User: The target is the phosphatase NudJ from Pseudomonadota: MERSWKPNVTVASVVERDGRFLMVEEHTADGLRFNQPAGHVEFGESLVDAAVRETLEETAHGFVPEYLVGIYQWTVPGSKLTYLRFAFGGAVGDEQPGRTLDDGIVRAVWLTPEELRACRERHRSPLVLQVVEDWIAGRRYGLELIRHHPV

The starting minibinder is: QYDYDDDDEYDRALAAQVRENGGYSPDADQLRRYRARRAREGSSANRARALYRALLRFARASKDPAFRDALLRYLERFARRYPGLQ

Predicted starting complex, target first:
């Protein structure tokens, strides 16, 4: 079974507007949690395209990625479940009304860092706040770092 | 052992196994999840086309020219990665 373990390769979008960050509230096994718009990369999909897709599906916003904010490796305590998350910063347009969100998404919301810090127990993972703080600290890497060989 | 492509569902099953029993043979569940993933991938070209069209409509409806132009440039690169979208 050595070969059976793999990290979960996921992507997330980091979008700031007027001091607020785009988040989703989603159902999990442990209740309702906040996360960035995020999800698994799919077969044959680039990391950047995955972030655009997940943001549209989870928030009804078109997302234009501009930067990589960071690459985050996190293992759920007490398990082998490991996430390797690529967080992309960029901009969204206005929300398109009436678009159906993905199953399990309650709503998309804009939260201040203060609001996020006040509800840490409701975060999907410690990465939620870490990514926001890294963006605030000015962490920006050019997207040319991400090279995709299409299948 | 063959490659487990549905990492999300596989990892949930493994985590549940660790919590409850200290061990689980995931082979049957993994094969079921693998087959479900293959079925979704069978429509991946259709999903890429749907995404492209949705984002194109989003760009065309945008009242922000700088955002619209940036999204259109992204979509131009997107189309090169998915032949047949034009």
């Amino acid at each position: 079974m050595e070969r059976s373990w793999k990290p979960n390769v996921t992507v997330a979008s980091v979008v700031e507007r007027d001091g607020r960050f785009l988040m989703v509230e989603e159902h999990t096994a442990d209740g309702l949690r906040f996360n960035q718009p995020a999800g698994h990369v799919e077969f044959g999909e680039s990391l950047v395209d995955a972030a655009v897709r997940e943001t549209l599906e989870e928030t009804a916003h078109g997302f234009v990625p501009e930067y990589l904010v960071g690459i985050y490796q996190w293992t759920v305590p007490g398990s082998k479940l490991t996430y390797l998350r690529f967080a992309f910063g960029g901009a969204v347009g206005d929300e398109q009304p009436g678009r159906t969100l993905d199953d399990g998404i309650v709503r998309a919301v804009w939260l201040t860092p203060e609001e996020l810090r006040a509800c840490r127990e409701r975060h999907r993972s410690p990465l939620v706040l870490q990514v926001v703080e890294d963006w605030i600290a000015g962490r920006r890497y050019g997207l040319e770092l991400i090279r995709h060989h299409p299948v | 052992q063959y490659d487990y492509d549905d990492d999300d569902e596989y990892d949930r099953a493994l985590a549940a196994q660790v919590r409850e029993n200290g061990g689980y043979s995931p082979d049957a569940d993994q094969l079921r999840r693998y087959r479900a993933r293959r079925a979704r991938e069978g429509s991946s070209a259709n999903r890429a086309r749907a995404l492209y069209r949705a984002l194109l409509r989003f760009a065309r409806a945008s009242k922000d020219p700088a955002f619209r132009d940036a999204l259109l440039r992204y979509l131009e690169r997107f189309a090169r990665r998915y032949p047949g979208l034009q």

Reply: Every structure and binding outcome here is computed, not measured.

User: Is the binder's Pro26Phe variant predicted to bind more strongly?

Reply: No, more weakly. Pro26, in a loop, has no steady target contact. Phenylalanine only grazes the target's Tyr83 and Arg124 as the pose shifts, so the ring apparently finds little to rest on. The starting design remains the current lead.

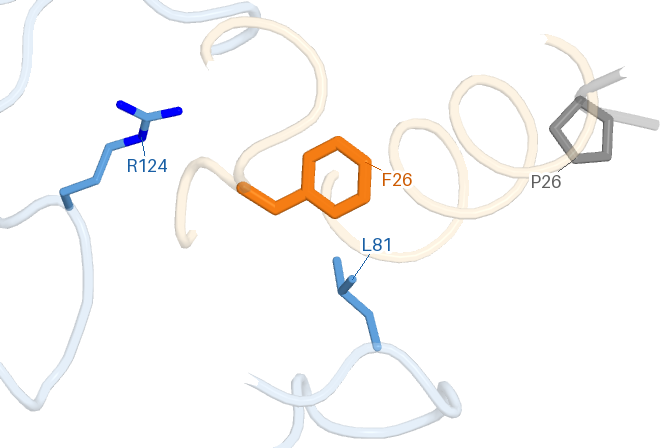
Pro26Phe near target Leu81 and Arg124, with the old binder overlaid on the new pose, the old side chain gray, the new one orange and target residues blue. These views use one predicted model apiece and draw its polar contacts as dashes; the text counts only contacts that most of the models share.

User: Is Asp11Gly/Leu71Phe expected to be a poorer binder than the current lead?

Reply: Yes, poorer, and its placement is uncertain. Asp11 in helix 1 has no steady contact, while Leu71 in helix 4 packs against the target's Val64. Glycine may loosen the helix, or phenylalanine may crowd the valine; this step cannot separate them.

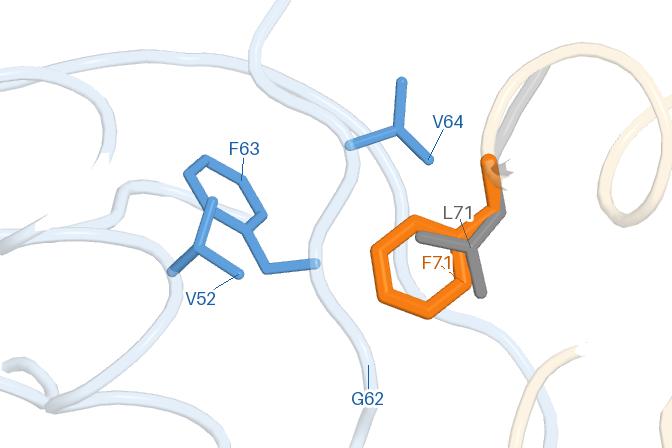
Leu71Phe with target Val52, Gly62, Phe63 and Val64.

User: Is the modelled effect of Tyr4Met on affinity enhancing, neutral or detrimental?

Reply: Neutral. Neither side chain at this loop position holds the target steadily. The pose shifts and binder Arg47 loses its salt bridge to target Glu42, at no clear cost. The mutation is not kept.

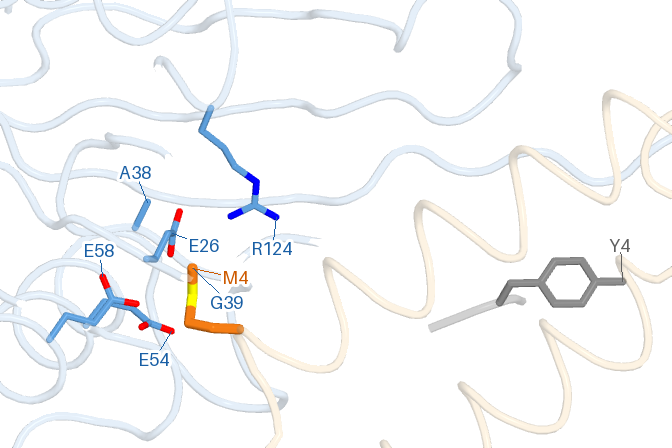
Tyr4Met, old binder overlaid, with target Glu26, Glu54, Glu58 and Arg124.

User: How would you categorise the predicted effect of Tyr24Asp?

Reply: Affinity-enhancing, so it becomes the current lead. Neither loop residue makes a steady contact, but the pose shifts: binder Pro26, Arg37 and Phe67 gain packing against target Leu81, Arg53 and Ala91, respectively. The benefit seems indirect.

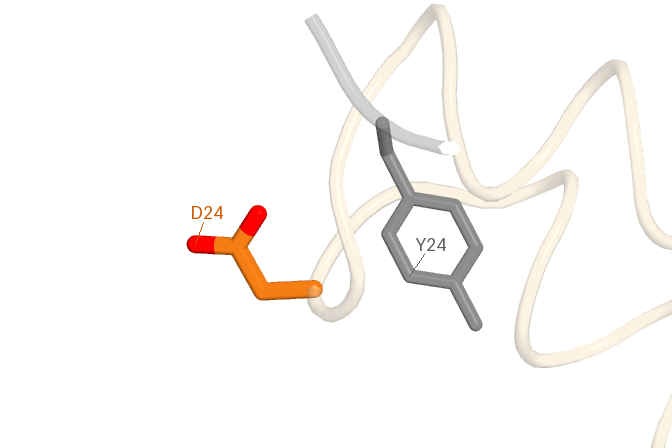
Tyr24Asp, old binder overlaid, with no target residue close enough to draw.

User: What happens to predicted binding with Arg32His/Arg37His/Tyr74Pro?

Reply: It deteriorates sharply, leaving no reliable pose. In the current lead's helix 2, Arg32 pairs with target Asp103, and Arg37 with target Glu42 and Glu57. Tyr74 hydrogen-bonds to target Asp49 and packs against Val52. Histidine is shorter and mostly uncharged, and proline disrupts helices, so any of these mutations could contribute.

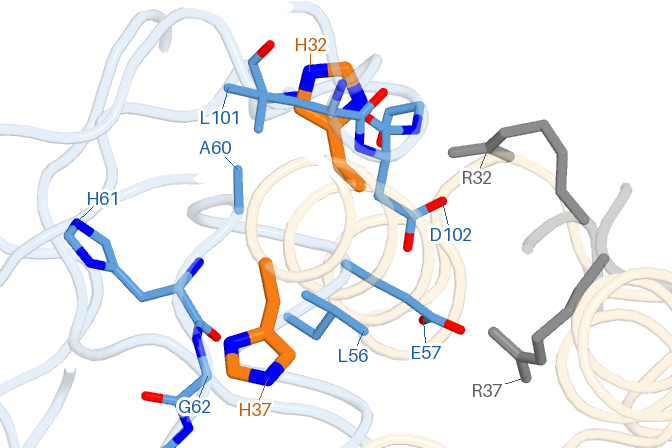
Arg37His and Arg32His laid onto the earlier pose, with target Glu57, Asp102 and Asp103.

User: Does Pro26Glu undermine the current lead in the predictions?

Reply: No, it keeps pace. Pro26 now packs against target Leu81 and Tyr83. Glutamate gives up Leu81, but hydrogen-bonds to target Asn35 and Tyr83 and forms a salt bridge with Arg85. The cost of stripping water from its charge may cancel those gains. Proline stays.

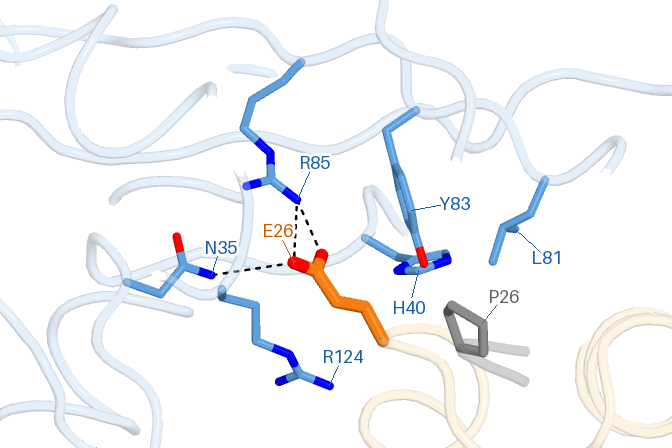
Pro26Glu with target Asn35, Leu81, Tyr83 and Arg85.

User: Is Pro26Phe, made on the current lead, predicted to be a stronger binder?

Reply: Yes, stronger, and it is kept. The ring trades proline's Leu81 contact for packing against target Ala38, Gly39, His40 and Arg124, retaining Tyr83. Neighbouring binder Asp27 gains hydrogen bonds to target Asn8, His40 and Tyr83. This same mutation fared worse before Tyr24Asp, which suggests that the shifted pose brings a suitable surface within reach.

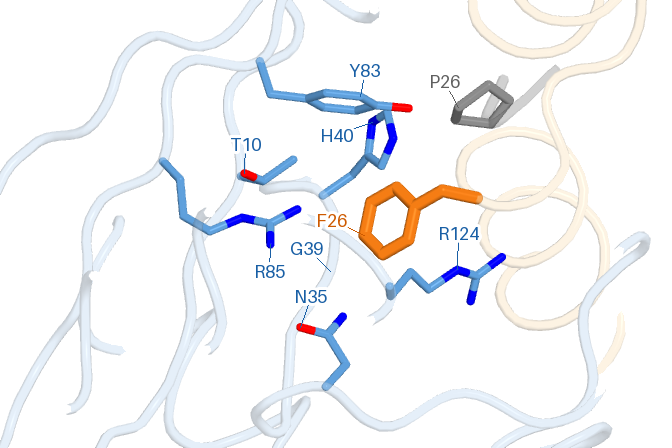
Pro26Phe with target Gly39, His40, Tyr83 and Arg124.

User: Is Arg37Trp expected to bind more poorly than the current lead?

Reply: Yes, far more poorly. Arg37 forms a salt bridge with target Glu42 and packs against Arg53 despite their like charges. Tryptophan merely rests on Glu42. The pose shifts, and binder Asp6, Tyr10 and Phe26 lose packing on target Phe43, Glu42 and His40. A long, positive side chain seems important here.

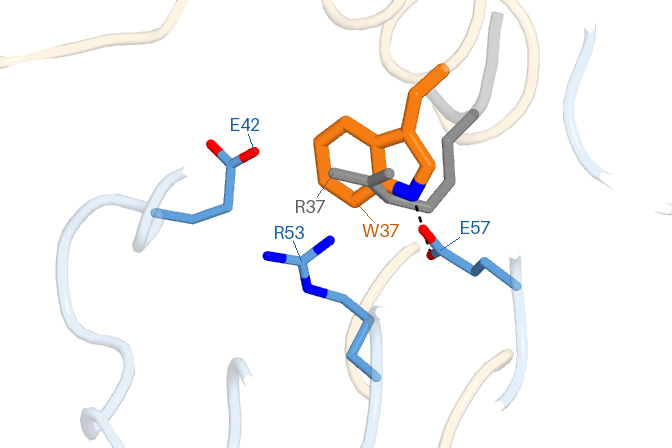
Arg37Trp with target Glu42, Arg53 and Glu57.

User: How does Arg32Lys classify for predicted affinity?

Reply: Neutral. Lysine preserves the salt bridge to target Asp103, suggesting that either flexible, positive side chain serves. The current lead retains arginine.

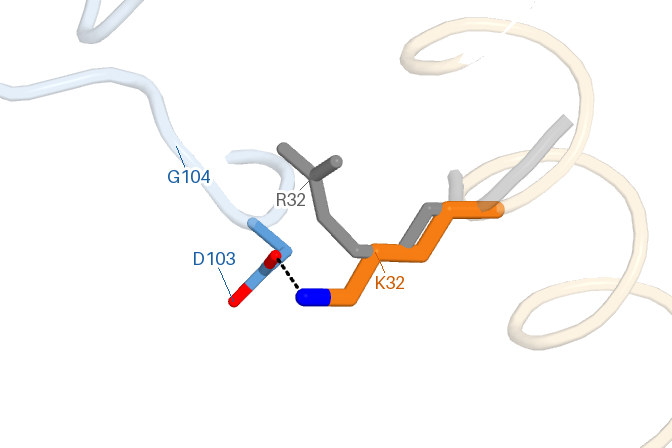
Arg32Lys with target Asp103 and Gly104.

User: Is Asn21Gln/Tyr34Arg/Ala54Tyr affinity-enhancing, affinity-reducing or affinity-neutral in the model?

Reply: Affinity-reducing. Gln21 extends asparagine's contact with target Leu81 to Lys6 and Lys80. Position 34 leaves target Glu42 for salt bridges with Glu26, Glu58 and Asp102. Tyr54 packs against target Leu56, Gln96 and Arg99, reaching further than alanine. Yet the pose shifts, and binder Asp6, Tyr10 and Gln17 lose their hold on target Phe43, Glu42 and Asn8. Those losses may outweigh the gains, though no single mutation can be blamed.

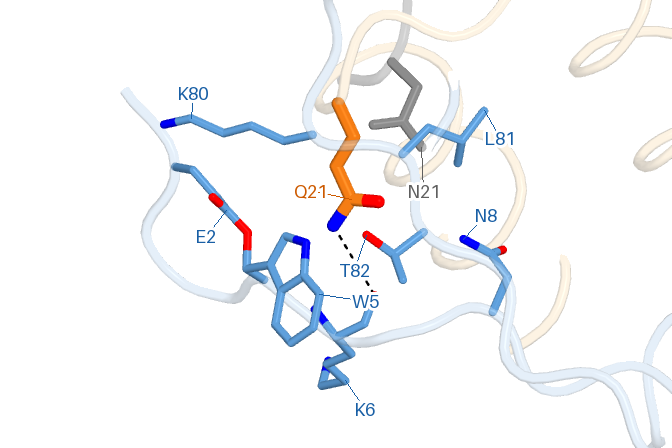
Asn21Gln with target Lys6, Lys80 and Leu81.

User: What is binding expected to do with Glu20Asp/Arg40Trp?

Reply: It probably deteriorates greatly. Binder Glu20 only brushes target Arg3, whereas Arg40 forms a salt bridge with target Glu57. Neither replacement makes a steady contact, and the binder adopts a different pose. Losing the salt bridge is a plausible cause, but it is not tested alone.

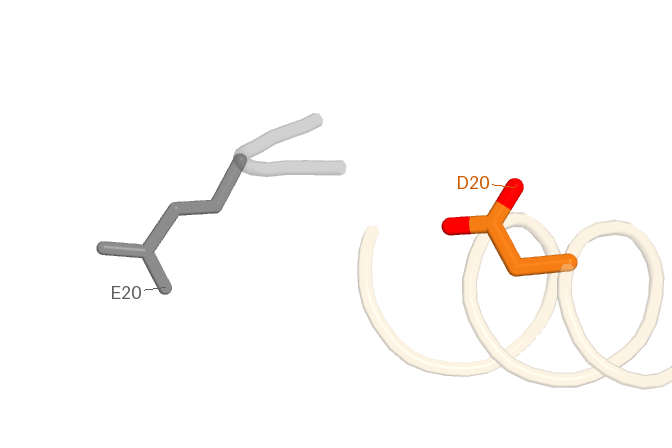
Glu20Asp, old binder overlaid, with no target residue close enough to draw.

User: Does Tyr34Trp undermine the current lead's predicted binding?

Reply: Yes, it does. Both rings pack against target Glu42 from helix 2, so the contacts do not explain the drop. Tyrosine stays.

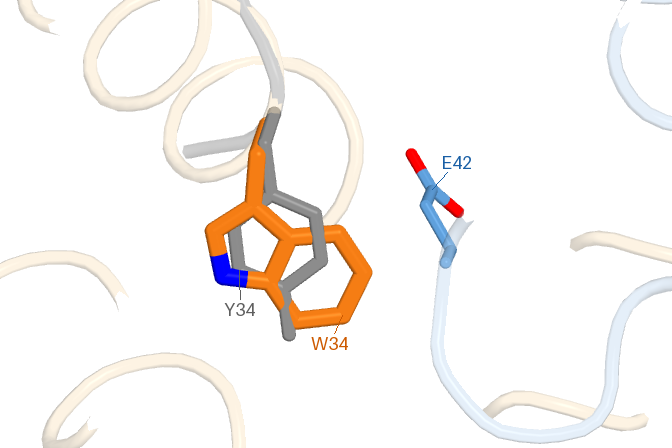
Tyr34Trp with target Glu42.

User: Is Asn46Gln/Phe58Ser/Phe78Tyr a stronger binder in the predictions?

Reply: Yes, stronger, and all three carry forward. Position 46 has no steady contact either way, and Tyr78 rests on target Asp49 as phenylalanine did. Ser58 largely gives up packing on target His61, Gly62 and Gln96. Meanwhile, binder Ala54 gains a backbone hydrogen bond with target Gln96, and Phe67 reaches target Gly62, although Asp27 loses its bond to target Tyr83. The smaller serine may let its neighbours settle closer, but the credit belongs to the set.

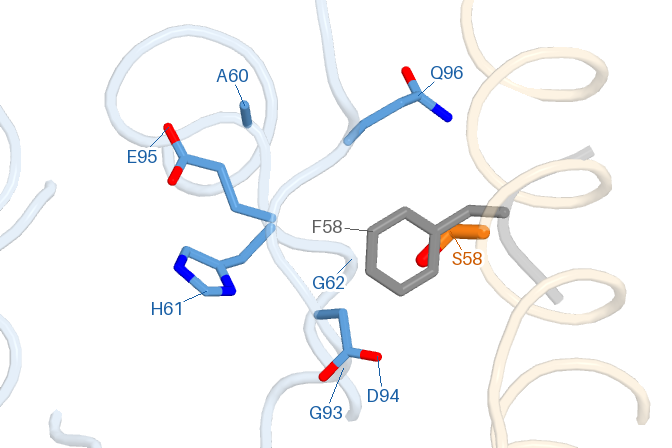
Phe58Ser with target His61, Gly62 and Gln96.

User: Is Asp3Gly predicted to be a poorer binder than the current lead?

Reply: Yes, poorer. Asp3, in the opening loop, has no steady contact, and glycine just skims target Phe43. Binder Phe26 loses packing against target Thr10, Ala38 and Gly39. Added flexibility might disturb the fit, but the link is unclear.

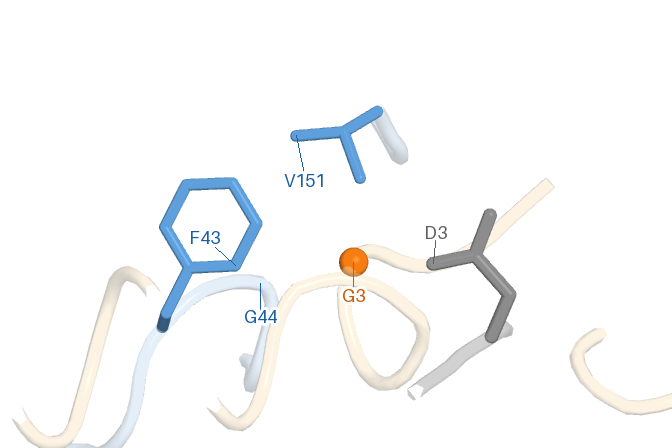
Asp3Gly, old binder overlaid, with target Phe43, Gly44 and Val151.

User: How would you classify the computed effect of Arg32His/Arg40Lys/Phe67Trp?

Reply: Detrimental. His32 loses the salt bridge to target Asp103, and Lys40 pairs with that aspartate instead of Glu57. Trp67 keeps phenylalanine's packing around target Val64 and adds a hydrogen bond to the Ala91 backbone. The pose shifts, and binder Tyr10 and Gln17 let go of target Glu42 and Asn8. The rearranged charge pairs may be responsible, but the mutations cannot be judged separately.

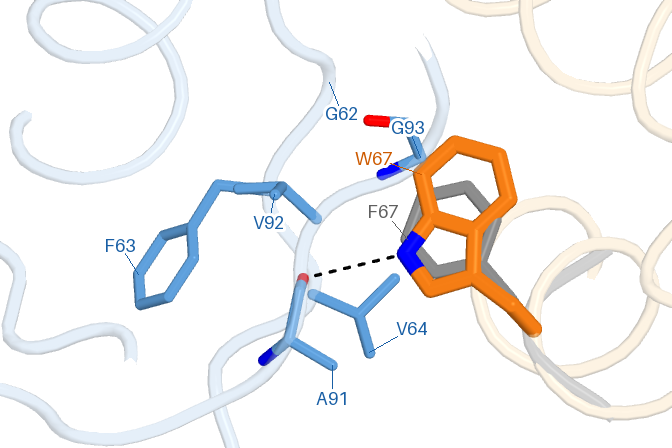
Phe67Trp with target Gly62, Val64, Ala91 and Val92.

User: Which category of predicted affinity does Ala48Ile fall into?

Reply: Affinity-reducing. Neither residue contacts the target steadily from helix 3, yet binder Asp24 loses packing on target Ala29, and Phe26 on target Thr10 and Ala38. The bulkier, branched side chain may disturb the binder's own fold.

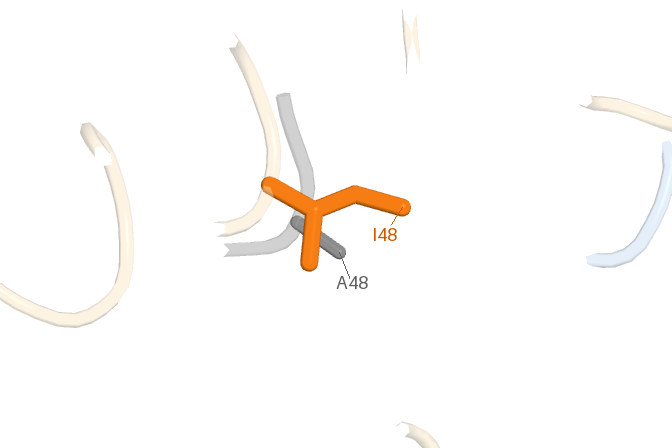
Ala48Ile, with no target residue close enough to draw.

User: What happens to modelled binding when the binder carries Ala28Pro/Glu41Tyr?

Reply: It probably improves, making this the current lead. Position 28, early in helix 2, has no steady contact before or after. Glu41 sits near the like-charged target Glu57, whereas Tyr41 hydrogen-bonds to target Arg99. As the pose shifts, some contacts go, but binder Tyr10, Asn21 and Asp24 gain hydrogen bonds to the backbone of target Phe43, Ser4 and Leu81. Relieved repulsion plausibly helps, though proline may contribute too.

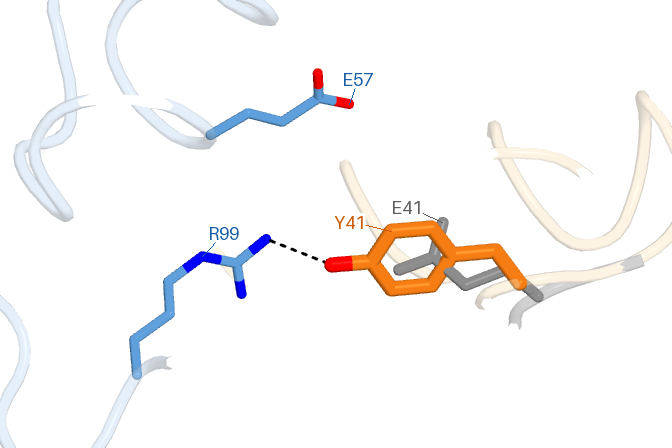
Glu41Tyr with target Glu57 and Arg99.

User: Is Gln30Tyr expected to undermine what the current lead does well?

Reply: Yes, it undermines it. Gln30 in helix 2 packs against target His40. Tyrosine keeps that contact, reaches target Glu42 and hydrogen-bonds to the Val41 backbone. Binder Asp24 gains a backbone bond with target Lys80, but Asn21 loses its bond to target Ser4. These changes do not clearly explain the decline.

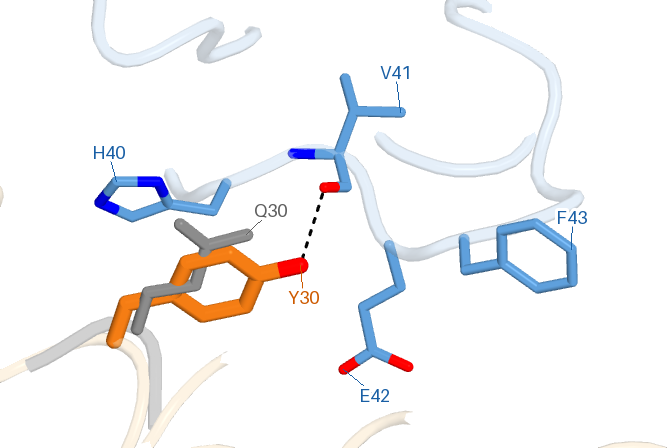
Gln30Tyr with target His40, Val41, Glu42 and Phe43.

User: Which design is best overall?

Reply: The one carrying Tyr24Asp/Pro26Phe/Ala28Pro/Glu41Tyr/Asn46Gln/Phe58Ser/Phe78Tyr, which has a confidently modelled interface and is predicted to bind far better than the start.

Its sequence is: QYDYDDDDEYDRALAAQVRENGGDSFDPDQLRRYRARRARYGSSAQRARALYRALLRSARASKDPAFRDALLRYLERYARRYPGLQ

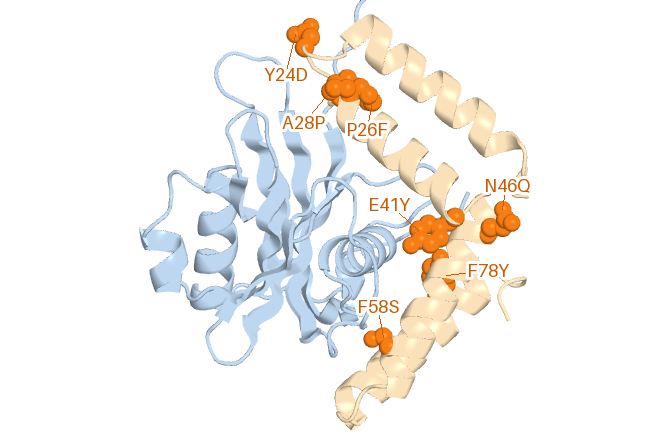
The final complex, with the target pale blue, the binder pale orange and side chains that differ from the start as orange spheres.

User: What does this target want from a binder?

Reply: The predictions favor long, positive side chains on helix 2, facing the target's acidic residues: Arg37 for Glu42 and Glu57, Arg33 for Glu26 and Asp102, and arginine or lysine at 32 for Asp103. The best design also keeps Arg40 and has an uncharged Tyr41.

Binder Leu51, Leu55, Phe67, Ala70 and Leu71 supply nonpolar packing around target Val52, Arg53, Leu56 and Val64, while Tyr74, Tyr78 and Arg81 meet target Asp49. At the other end, binder Asp6 and Tyr10 rest on target Phe43, and Asp24, Ser25 and Asp27 hydrogen-bond around target Leu81, Asn8 and Tyr83. Phe26 helps only after Tyr24Asp, and has no steady contact in the final pose.

The predictions disfavor tryptophan at binder positions 34 and 37, tyrosine at 30, glycine at 3 and isoleucine at 48. Extra contacts at one position often accompany losses elsewhere, so each mutation needs judging against the whole interface.